The surface this nanobody covers is built mostly from β-strands and the loops beside them, with small hydrophobic side chains set among acidic and basic ones. It belongs to a YwqK family toxin-antitoxin system antitoxin from Glycomyces, and the sequence may represent just one domain. Every structure and every effect on binding described here is a model's prediction, plausible but never measured.

The target: MGQEELTDTSAMPRVPDDDLDVDGDQRFSYEGRRFTGIGFEENRGGGRDEIAYRDGYQHGPARTIAADGTVLVEDWYCKAFRHGVSRQFRPDGSLAAAVAYDGGTVVWRVAFDGGVATEQWALPSDAPEQESIAKTRTVYDLPPVPGPSAAASLGVH

The starting nanobody: QVQLVESGGGPVEAGGSLRLSCAASGRDAEDYFMAWFRQAPGKEREFLSVLTPTGTLLSIADSVKGRFTMSRDPAKITVYLQMNGLKPEDTAVYYCAASPSPFGFSRRRKLGKVDWGQGTQVTVSS

Modelled complex:
Amino acid sequence: MGQEELTDTSAMPRVPDDDLDVDGDQRFSYEGRRFTGIGFEENRGGGRDEIAYRDGYQHGPARTIAADGTVLVEDWYCKAFRHGVSRQFRPDGSLAAAVAYDGGTVVWRVAFDGGVATEQWALPSDAPEQESIAKTRTVYDLPPVPGPSAAASLGVH
Amino acid sequence: QVQLVESGGGPVEAGGSLRLSCAASGRDAEDYFMAWFRQAPGKEREFLSVLTPTGTLLSIADSVKGRFTMSRDPAKITVYLQMNGLKPEDTAVYYCAASPSPFGFSRRRKLGKVDWGQGTQVTVSS
Repeated sequence: MGQEELTDTSAMPRVPDDDLDVDGDQRFSYEGRRFTGIGFEENRGGGRDEIAYRDGYQHGPARTIAADGTVLVEDWYCKAFRHGVSRQFRPDGSLAAAVAYDGGTVVWRVAFDGGVATEQWALPSDAPEQESIAKTRTVYDLPPVPGPSAAASLGVH
Repeated sequence: QVQLVESGGGPVEAGGSLRLSCAASGRDAEDYFMAWFRQAPGKEREFLSVLTPTGTLLSIADSVKGRFTMSRDPAKITVYLQMNGLKPEDTAVYYCAASPSPFGFSRRRKLGKVDWGQGTQVTVSS
């Protein structure tokens, strides 16, 4: 199931990050089993950092949440790769930036002020990185990354 | 990976002010969280402040709140630490740090890489 299942983490088990074990392959476990759920810890601002896991890998959203509950940063992972549209928010909840990762590589970014795109960049279609990006996506069966037109669409990742 | 160069340290009298700068360079440096730390002689490195890539303050340590202000100039990929009301106990080496992930600065577990500058000495005389 696609990105919609990755977004809904409200029913997942929640475990303090300190209670997770990690092995030499960067796979996370809880009580001797590969962890599927949310790892969390209090961040330095008095809010929380939350990381979604599936079968011991980072998979789904990773969020920095302010003490008042405002999401300041929302990153996405797939099979341990940073993958999808990362979004950064101002304290008032407005979108400040969107950055797209394709298998760990930035492929576009858009900055916002007052709800308007003020700056954007995309990896050129002829950039040498494009071949390695496509190979990584294919080898690891990563979903396609939305294009820059999705930058302001908060449900798209 | 980014490279970080701090500047602006030096001697200052108690009650005085200094402004530290940290210039970041490298691929995608504008997408990095940026932080200041310091290390006084014989002490562990102390977290001071962290900004998001767009310059939003995520946290500032209580020990310096109201006296220190962190800011970011996205056009230059430069962060600043404005230090006012300096005290002898502020004497330390001040370090700039950067990570593409906010989790690089977590207290208990680090999930992102952290790049460090070389440090700049601040010495506050009484």

Residues are numbered sequentially along each chain, without an antibody numbering scheme. At the start, the binder's CDR1 pairs E30 and D31 with target R109 and rests F33 on target V73. In CDR2, P53 lies against target Q88, and S59 hydrogen-bonds to the backbone of target R44. CDR3 sets F103 against target D49, I51 and A62, with L111 also on I51 and S106 hydrogen-bonded to target E41. Each mutant is compared with the working design, the best one so far.

F103→Y, in CDR3, is predicted to be neutral. The tyrosine stays against target D49 and A62, gives up I51, and adds packing on R63 and hydrogen bonds to the backbone of A62 and R63 as the pose shifts. The new polar contacts may only repay the lost hydrophobic one. The working design keeps phenylalanine.

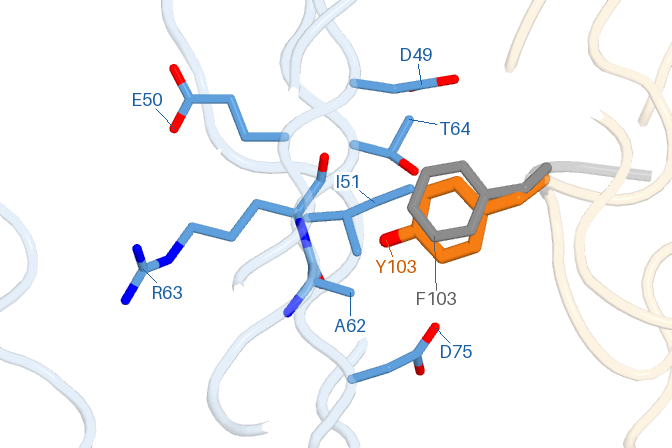
F103→Y near target D49, I51, A62 and R63, with the old side chain gray, the new one orange and target residues blue. Here and below, any dashes link polar atoms that lie close in one sampled model; the description keeps to bonds found in a majority of the models.

T54→E + P102→L is predicted to be strongly deleterious. Originally T54 in CDR2 grazes target Q88, A96 and A97, while P102 in CDR3 grazes target T64 and D75. The mutant cannot be placed with confidence. Both replacements are larger and may crowd the interface, but their effects cannot be separated.

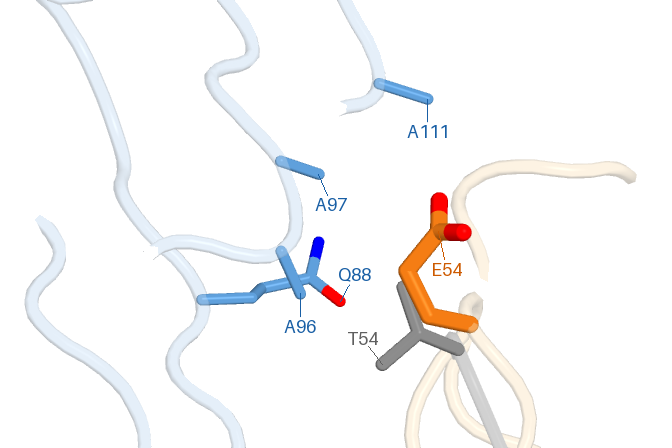
T54→E beside target Q88, A96 and A97.

For F103→Q, the prediction is deleterious. The ring's packing on target D49, I51 and A62 gives way to an uncertain pose. Since tyrosine is tolerated here, the likely problem is that a flexible, polar amide cannot replace a broad aromatic face.

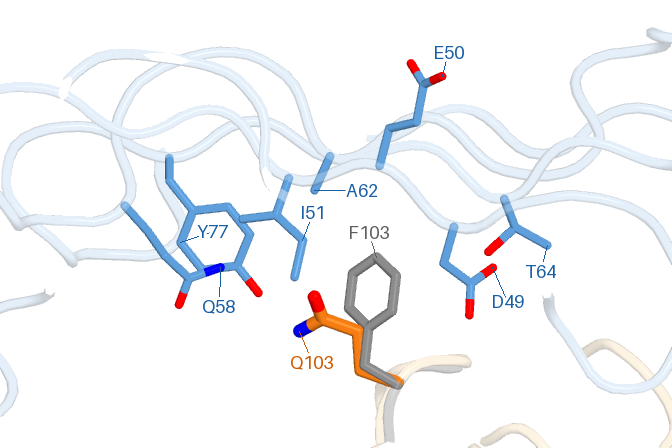
F103→Q, laid onto the earlier design's pose, near target D49, I51 and A62.

T54→S + R108→E is predicted to be beneficial. Where threonine only brushed the target, S54 hydrogen-bonds to target Q88 through both backbone and side chain. The pose shifts, and binder D31 now packs against target R109. In CDR3, R108 had little contact with target E41, and E108 sits near the like charges of target D18 and E41. That looks unfavorable, so serine is the more plausible source of the gain, although neither edit is tested alone. Both enter the working design.

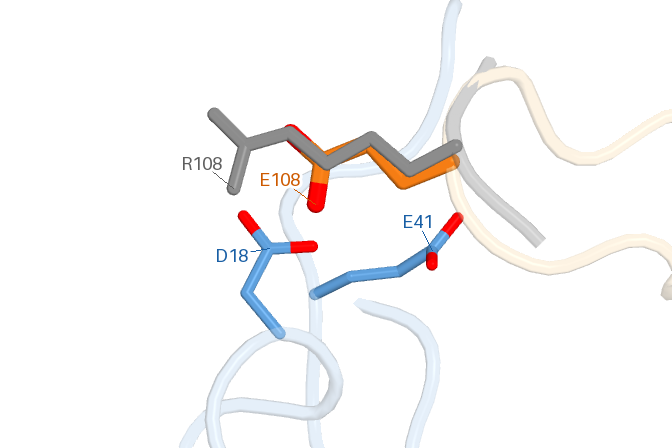
R108→E beside target D18 and E41.

F103→K is predicted to be deleterious. Lysine keeps contact with target I51 and forms a salt bridge to target D17, but abandons D49, A62 and R63. The binder shifts, gaining some CDR1 contacts while losing the bonds from S54 to target Q88. A salt bridge apparently cannot make up for the ring that seats this loop.

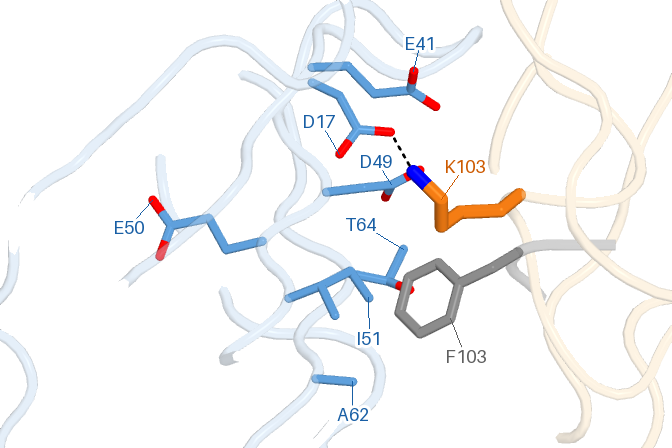
F103→K among target D17, D49, I51 and A62.

L57→R + R107→H comes out as strongly deleterious in the prediction. In CDR2, the faint contact of L57 with target L72 disappears. In CDR3, R107 only skimmed target E41, E42 and R44, whereas histidine packs on E41 and hydrogen-bonds to it and to target D18. Binder K110 also gains packing on target F28. These apparently useful contacts do not explain the decline, and neither edit is kept.

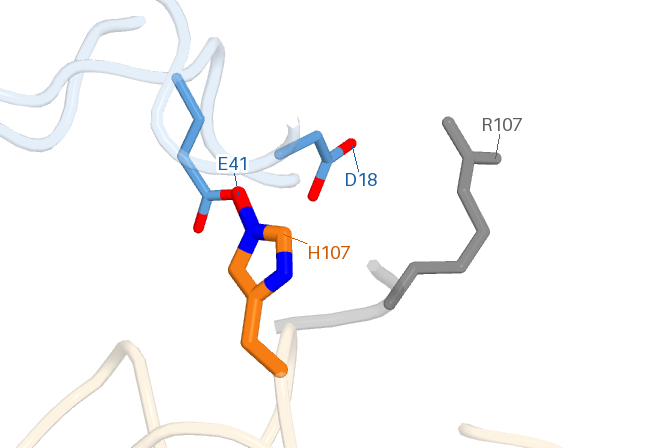
R107→H beside target D18 and E41, with the old binder laid onto the new pose.

The pair F103→Y + S106→G is predicted to be strongly deleterious. Tyrosine retains most of the ring's packing and hydrogen-bonds to target D75 and the backbone of A62. S106, by now only lightly touching target E41 and R44, becomes a glycine that just brushes R44, while binder R107 engages E41. Tyrosine was neutral in the starting design, so suspicion falls on glycine, which could make CDR3 too flexible.

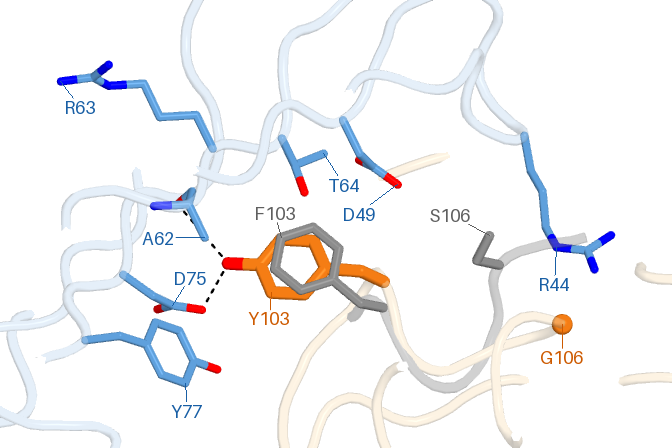
F103→Y + S106→G near target R44, D49, A62 and D75.

With S106→D + R107→M, the predicted effect is strongly deleterious. Both original CDR3 residues lie loosely beside target E41 and R44, and the mutant has no reliable pose. Adding a negative charge and removing a positive one next to E41 probably makes the loop a poor match for this acidic patch.

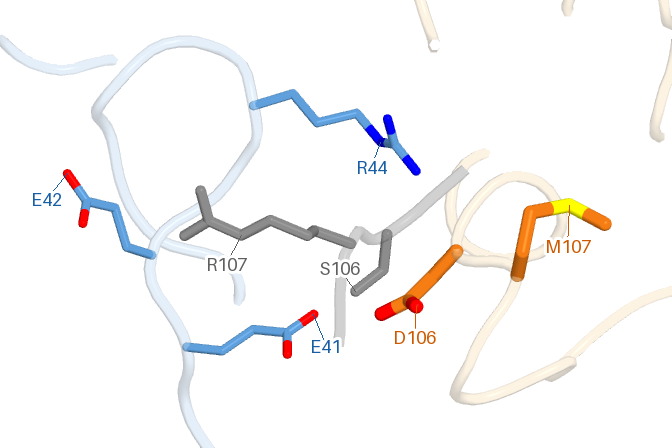
S106→D + R107→M beside target E41, E42 and R44.

T52→D, in CDR2, is predicted to be strongly deleterious. Threonine makes only glancing contact with target V73 and Q88, yet with aspartate the model finds no convincing placement. A carboxylate is costly to strip of water, and neither neighbor offers a compensating charge, which may explain why so light a contact matters.

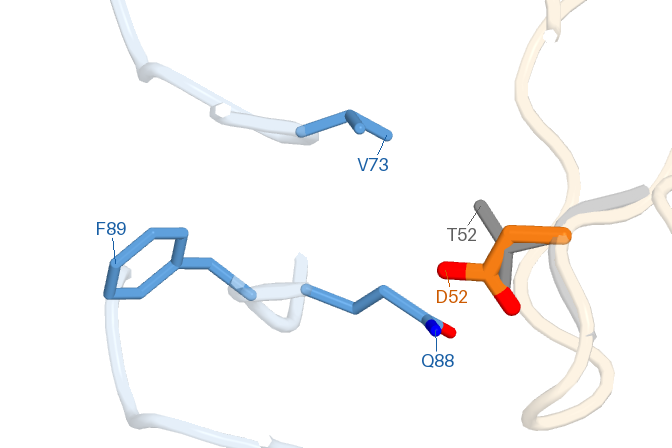
T52→D, laid onto the earlier design's pose, near target V73, Q88 and F89.

T56→K + L111→F is predicted to be strongly deleterious. Before the edits, T56 in CDR2 rests on target P91 and L111 in CDR3 on target I51; afterwards the pose is unresolved. A long charged chain or a bulkier ring could each spoil a close fit, and the pair does not reveal which is responsible.

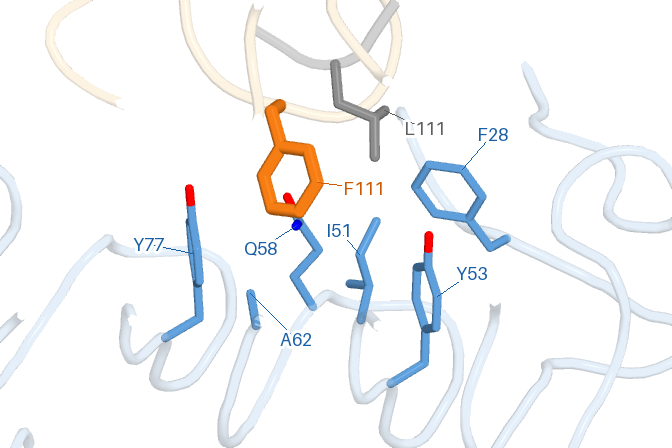
L111→F near target F28, I51 and Y53.

Binder R109→W, in CDR3, has a strongly deleterious predicted effect. The arginine packs against target D17 and forms a salt bridge with it. Tryptophan is rigid and uncharged, so it cannot supply that pairing, a likely reason the mutant lacks a dependable pose.

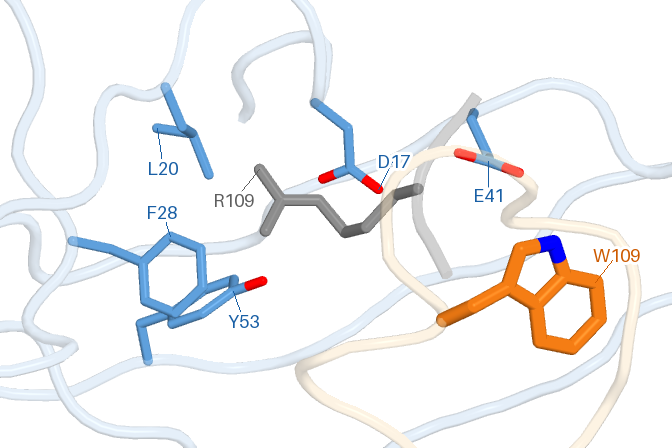
Binder R109→W, laid onto the earlier design's pose, near target D17, L20 and F28.

F33→M, in CDR1, is predicted to be deleterious. Phenylalanine covers target V73, but methionine makes no lasting contact. As the pose shifts, binder S54 loses its side-chain bond to target Q88 and binder L58 leaves target L72, although D31 and T52 find new contacts. Hydrophobicity alone seems insufficient here, and the ring's shape may help position the neighboring CDR2.

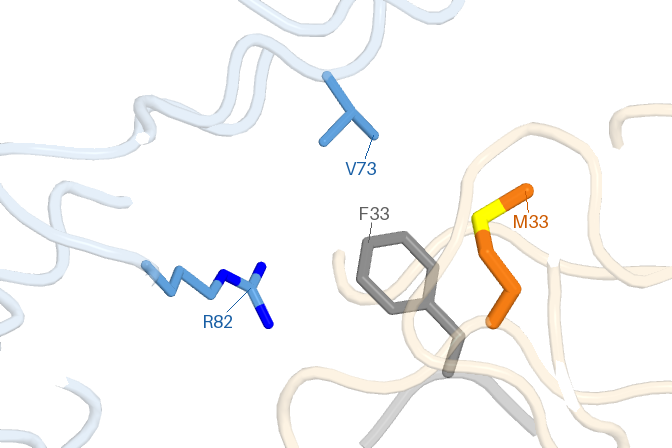
F33→M beside target V73 and R82.

D28→N + S54→T is predicted to be deleterious. In CDR1, D28 packs on target V106 and pairs with target R109; asparagine loses the salt bridge and hardly reaches V106. Restoring threonine at 54 removes the hydrogen bonds to target Q88, perhaps because its extra methyl group prevents a close approach. Either loss could account for the result.

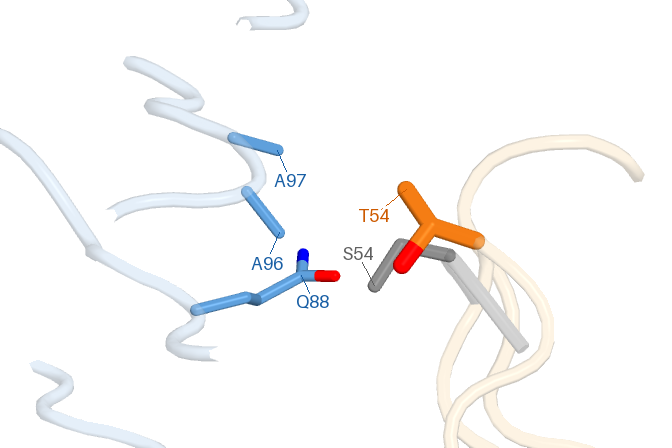
S54→T beside target Q88, A96 and A97.

For P102→A, the predicted effect is beneficial. Like proline, alanine only grazes target T64 and D75, and it adds a faint touch on V73. Binder E108 is also no longer close to the like charge of target E41. These small changes hardly explain the gain, though removing proline's backbone constraint may let CDR3 settle better. Alanine joins the working design.

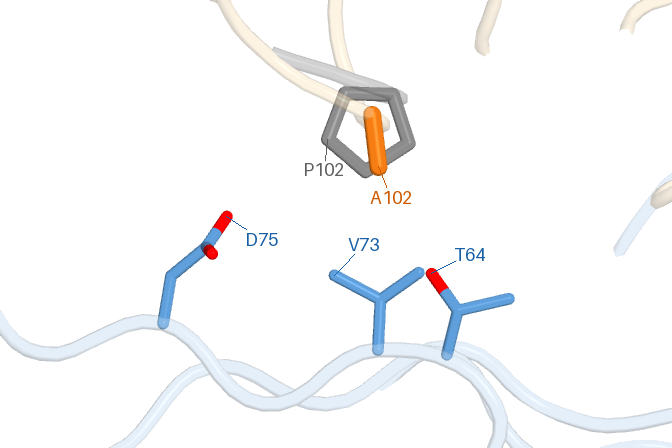
P102→A near target T64, V73 and D75.

F103→R + F105→D is predicted to be deleterious. Arginine packs on target E41, D49 and I51 and forms a salt bridge with D49, but leaves A62 and R63. Nearby in CDR3, the backbone hydrogen bond from position 105 to target R44 vanishes. The pose shifts, and binder D28 loses target V106 and R109. The outcome fits the apparent preference for a ring at 103, though aspartate may contribute too.

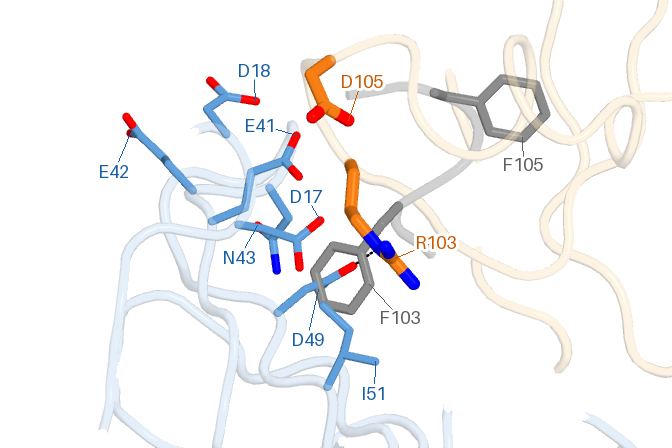
F103→R + F105→D near target E41, D49 and I51, with the old binder laid onto the new pose.

L111→S is predicted to be strongly deleterious. Leucine lies against target F28 and I51, while the short, polar serine holds no stable contact. New salt bridges from binder R107 to target E41 and from binder R109 to target D18 do not rescue it. This suggests that covering the hydrophobic patch matters more than these extra charge pairs.

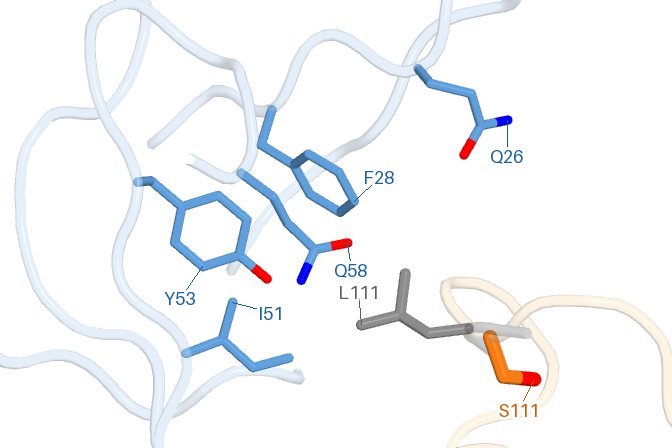
L111→S beside target F28, I51 and Y53.

The prediction for F33→S + S59→M is strongly deleterious, and the mutant's placement is uncertain. Serine removes the ring over target V73. Methionine removes the hydroxyl with which S59, tucked against target R44, bonds to the backbone of R44 and G45. Position 33 is already sensitive on its own, so the cost of the edit at 59 remains unknown.

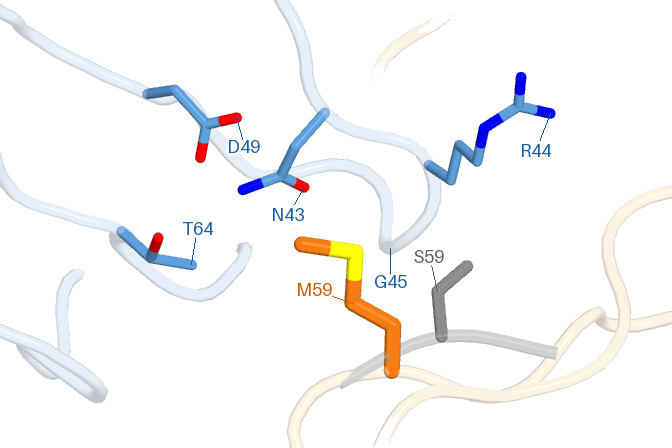
S59→M beside target N43, R44 and G45.

S106→R is predicted to be beneficial. Serine scarcely reaches target E41, R44 and D49, whereas arginine packs on E41 and forms salt bridges with target D17, E41 and D49. Binder E108 is no longer near target D18, though binder S59 loses its bond to target G45. A long, positive side chain seems well suited to this acidic cluster, and here it comes without sacrificing F103. The edit is carried forward.

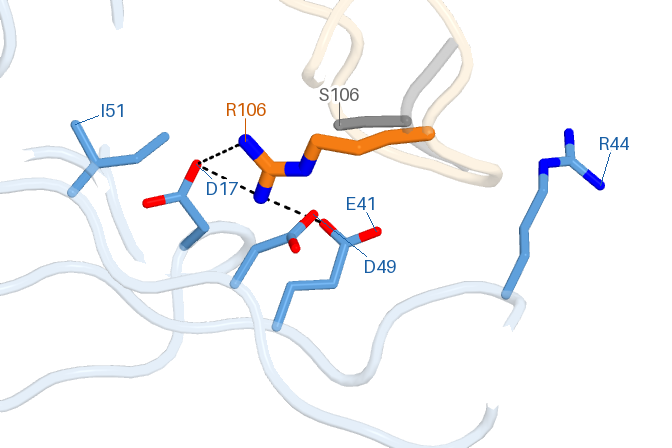
S106→R among target D17, E41, R44 and D49.

The best design overall therefore carries T54→S + P102→A + S106→R + R108→E. It is predicted to be a large improvement on the start, with a confidently modelled interface.

Its sequence: QVQLVESGGGPVEAGGSLRLSCAASGRDAEDYFMAWFRQAPGKEREFLSVLTPSGTLLSIADSVKGRFTMSRDPAKITVYLQMNGLKPEDTAVYYCAASPSAFGFRRERKLGKVDWGQGTQVTVSS

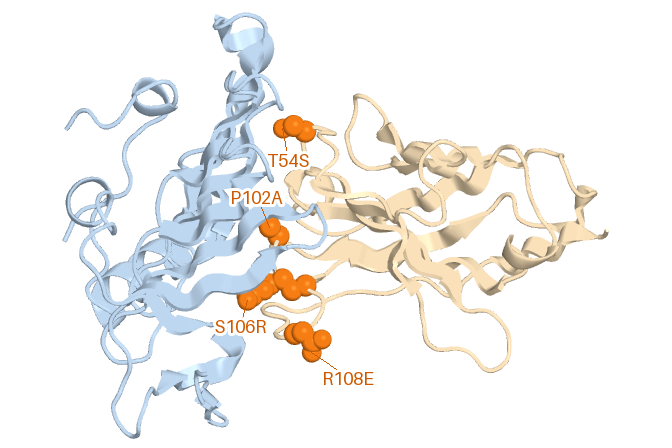
The whole final complex, with the target pale blue, the binder pale orange and side chains that differ from the start shown as orange spheres.

The predictions favor a binder that covers this target's hydrophobic spots with well-fitted side chains: an aromatic ring at 103 against target D49, I51 and A62, phenylalanine at 33 over target V73, and leucine at 111 near target F28 and I51. Around these, they favor complementary charge. Binder R106 and R109 face the acidic region of target D17, E41 and D49, while binder D28, E30 and D31 gather around target R109. Small residues suit the close approaches, with serine at 54 bonding to target Q88, serine at 59 bonding to the backbone of target R44, and alanine at 102.

The predictions argue against trading the rings or the leucine for polar side chains, even when new salt bridges appear. They also disfavor aspartate at 52 and tryptophan at binder position 109 and, on the weaker evidence of paired edits, glycine or aspartate at 106 and larger residues at 54 and 102. Added charge looks most useful where it reaches an opposite charge and leaves the hydrophobic packing in place.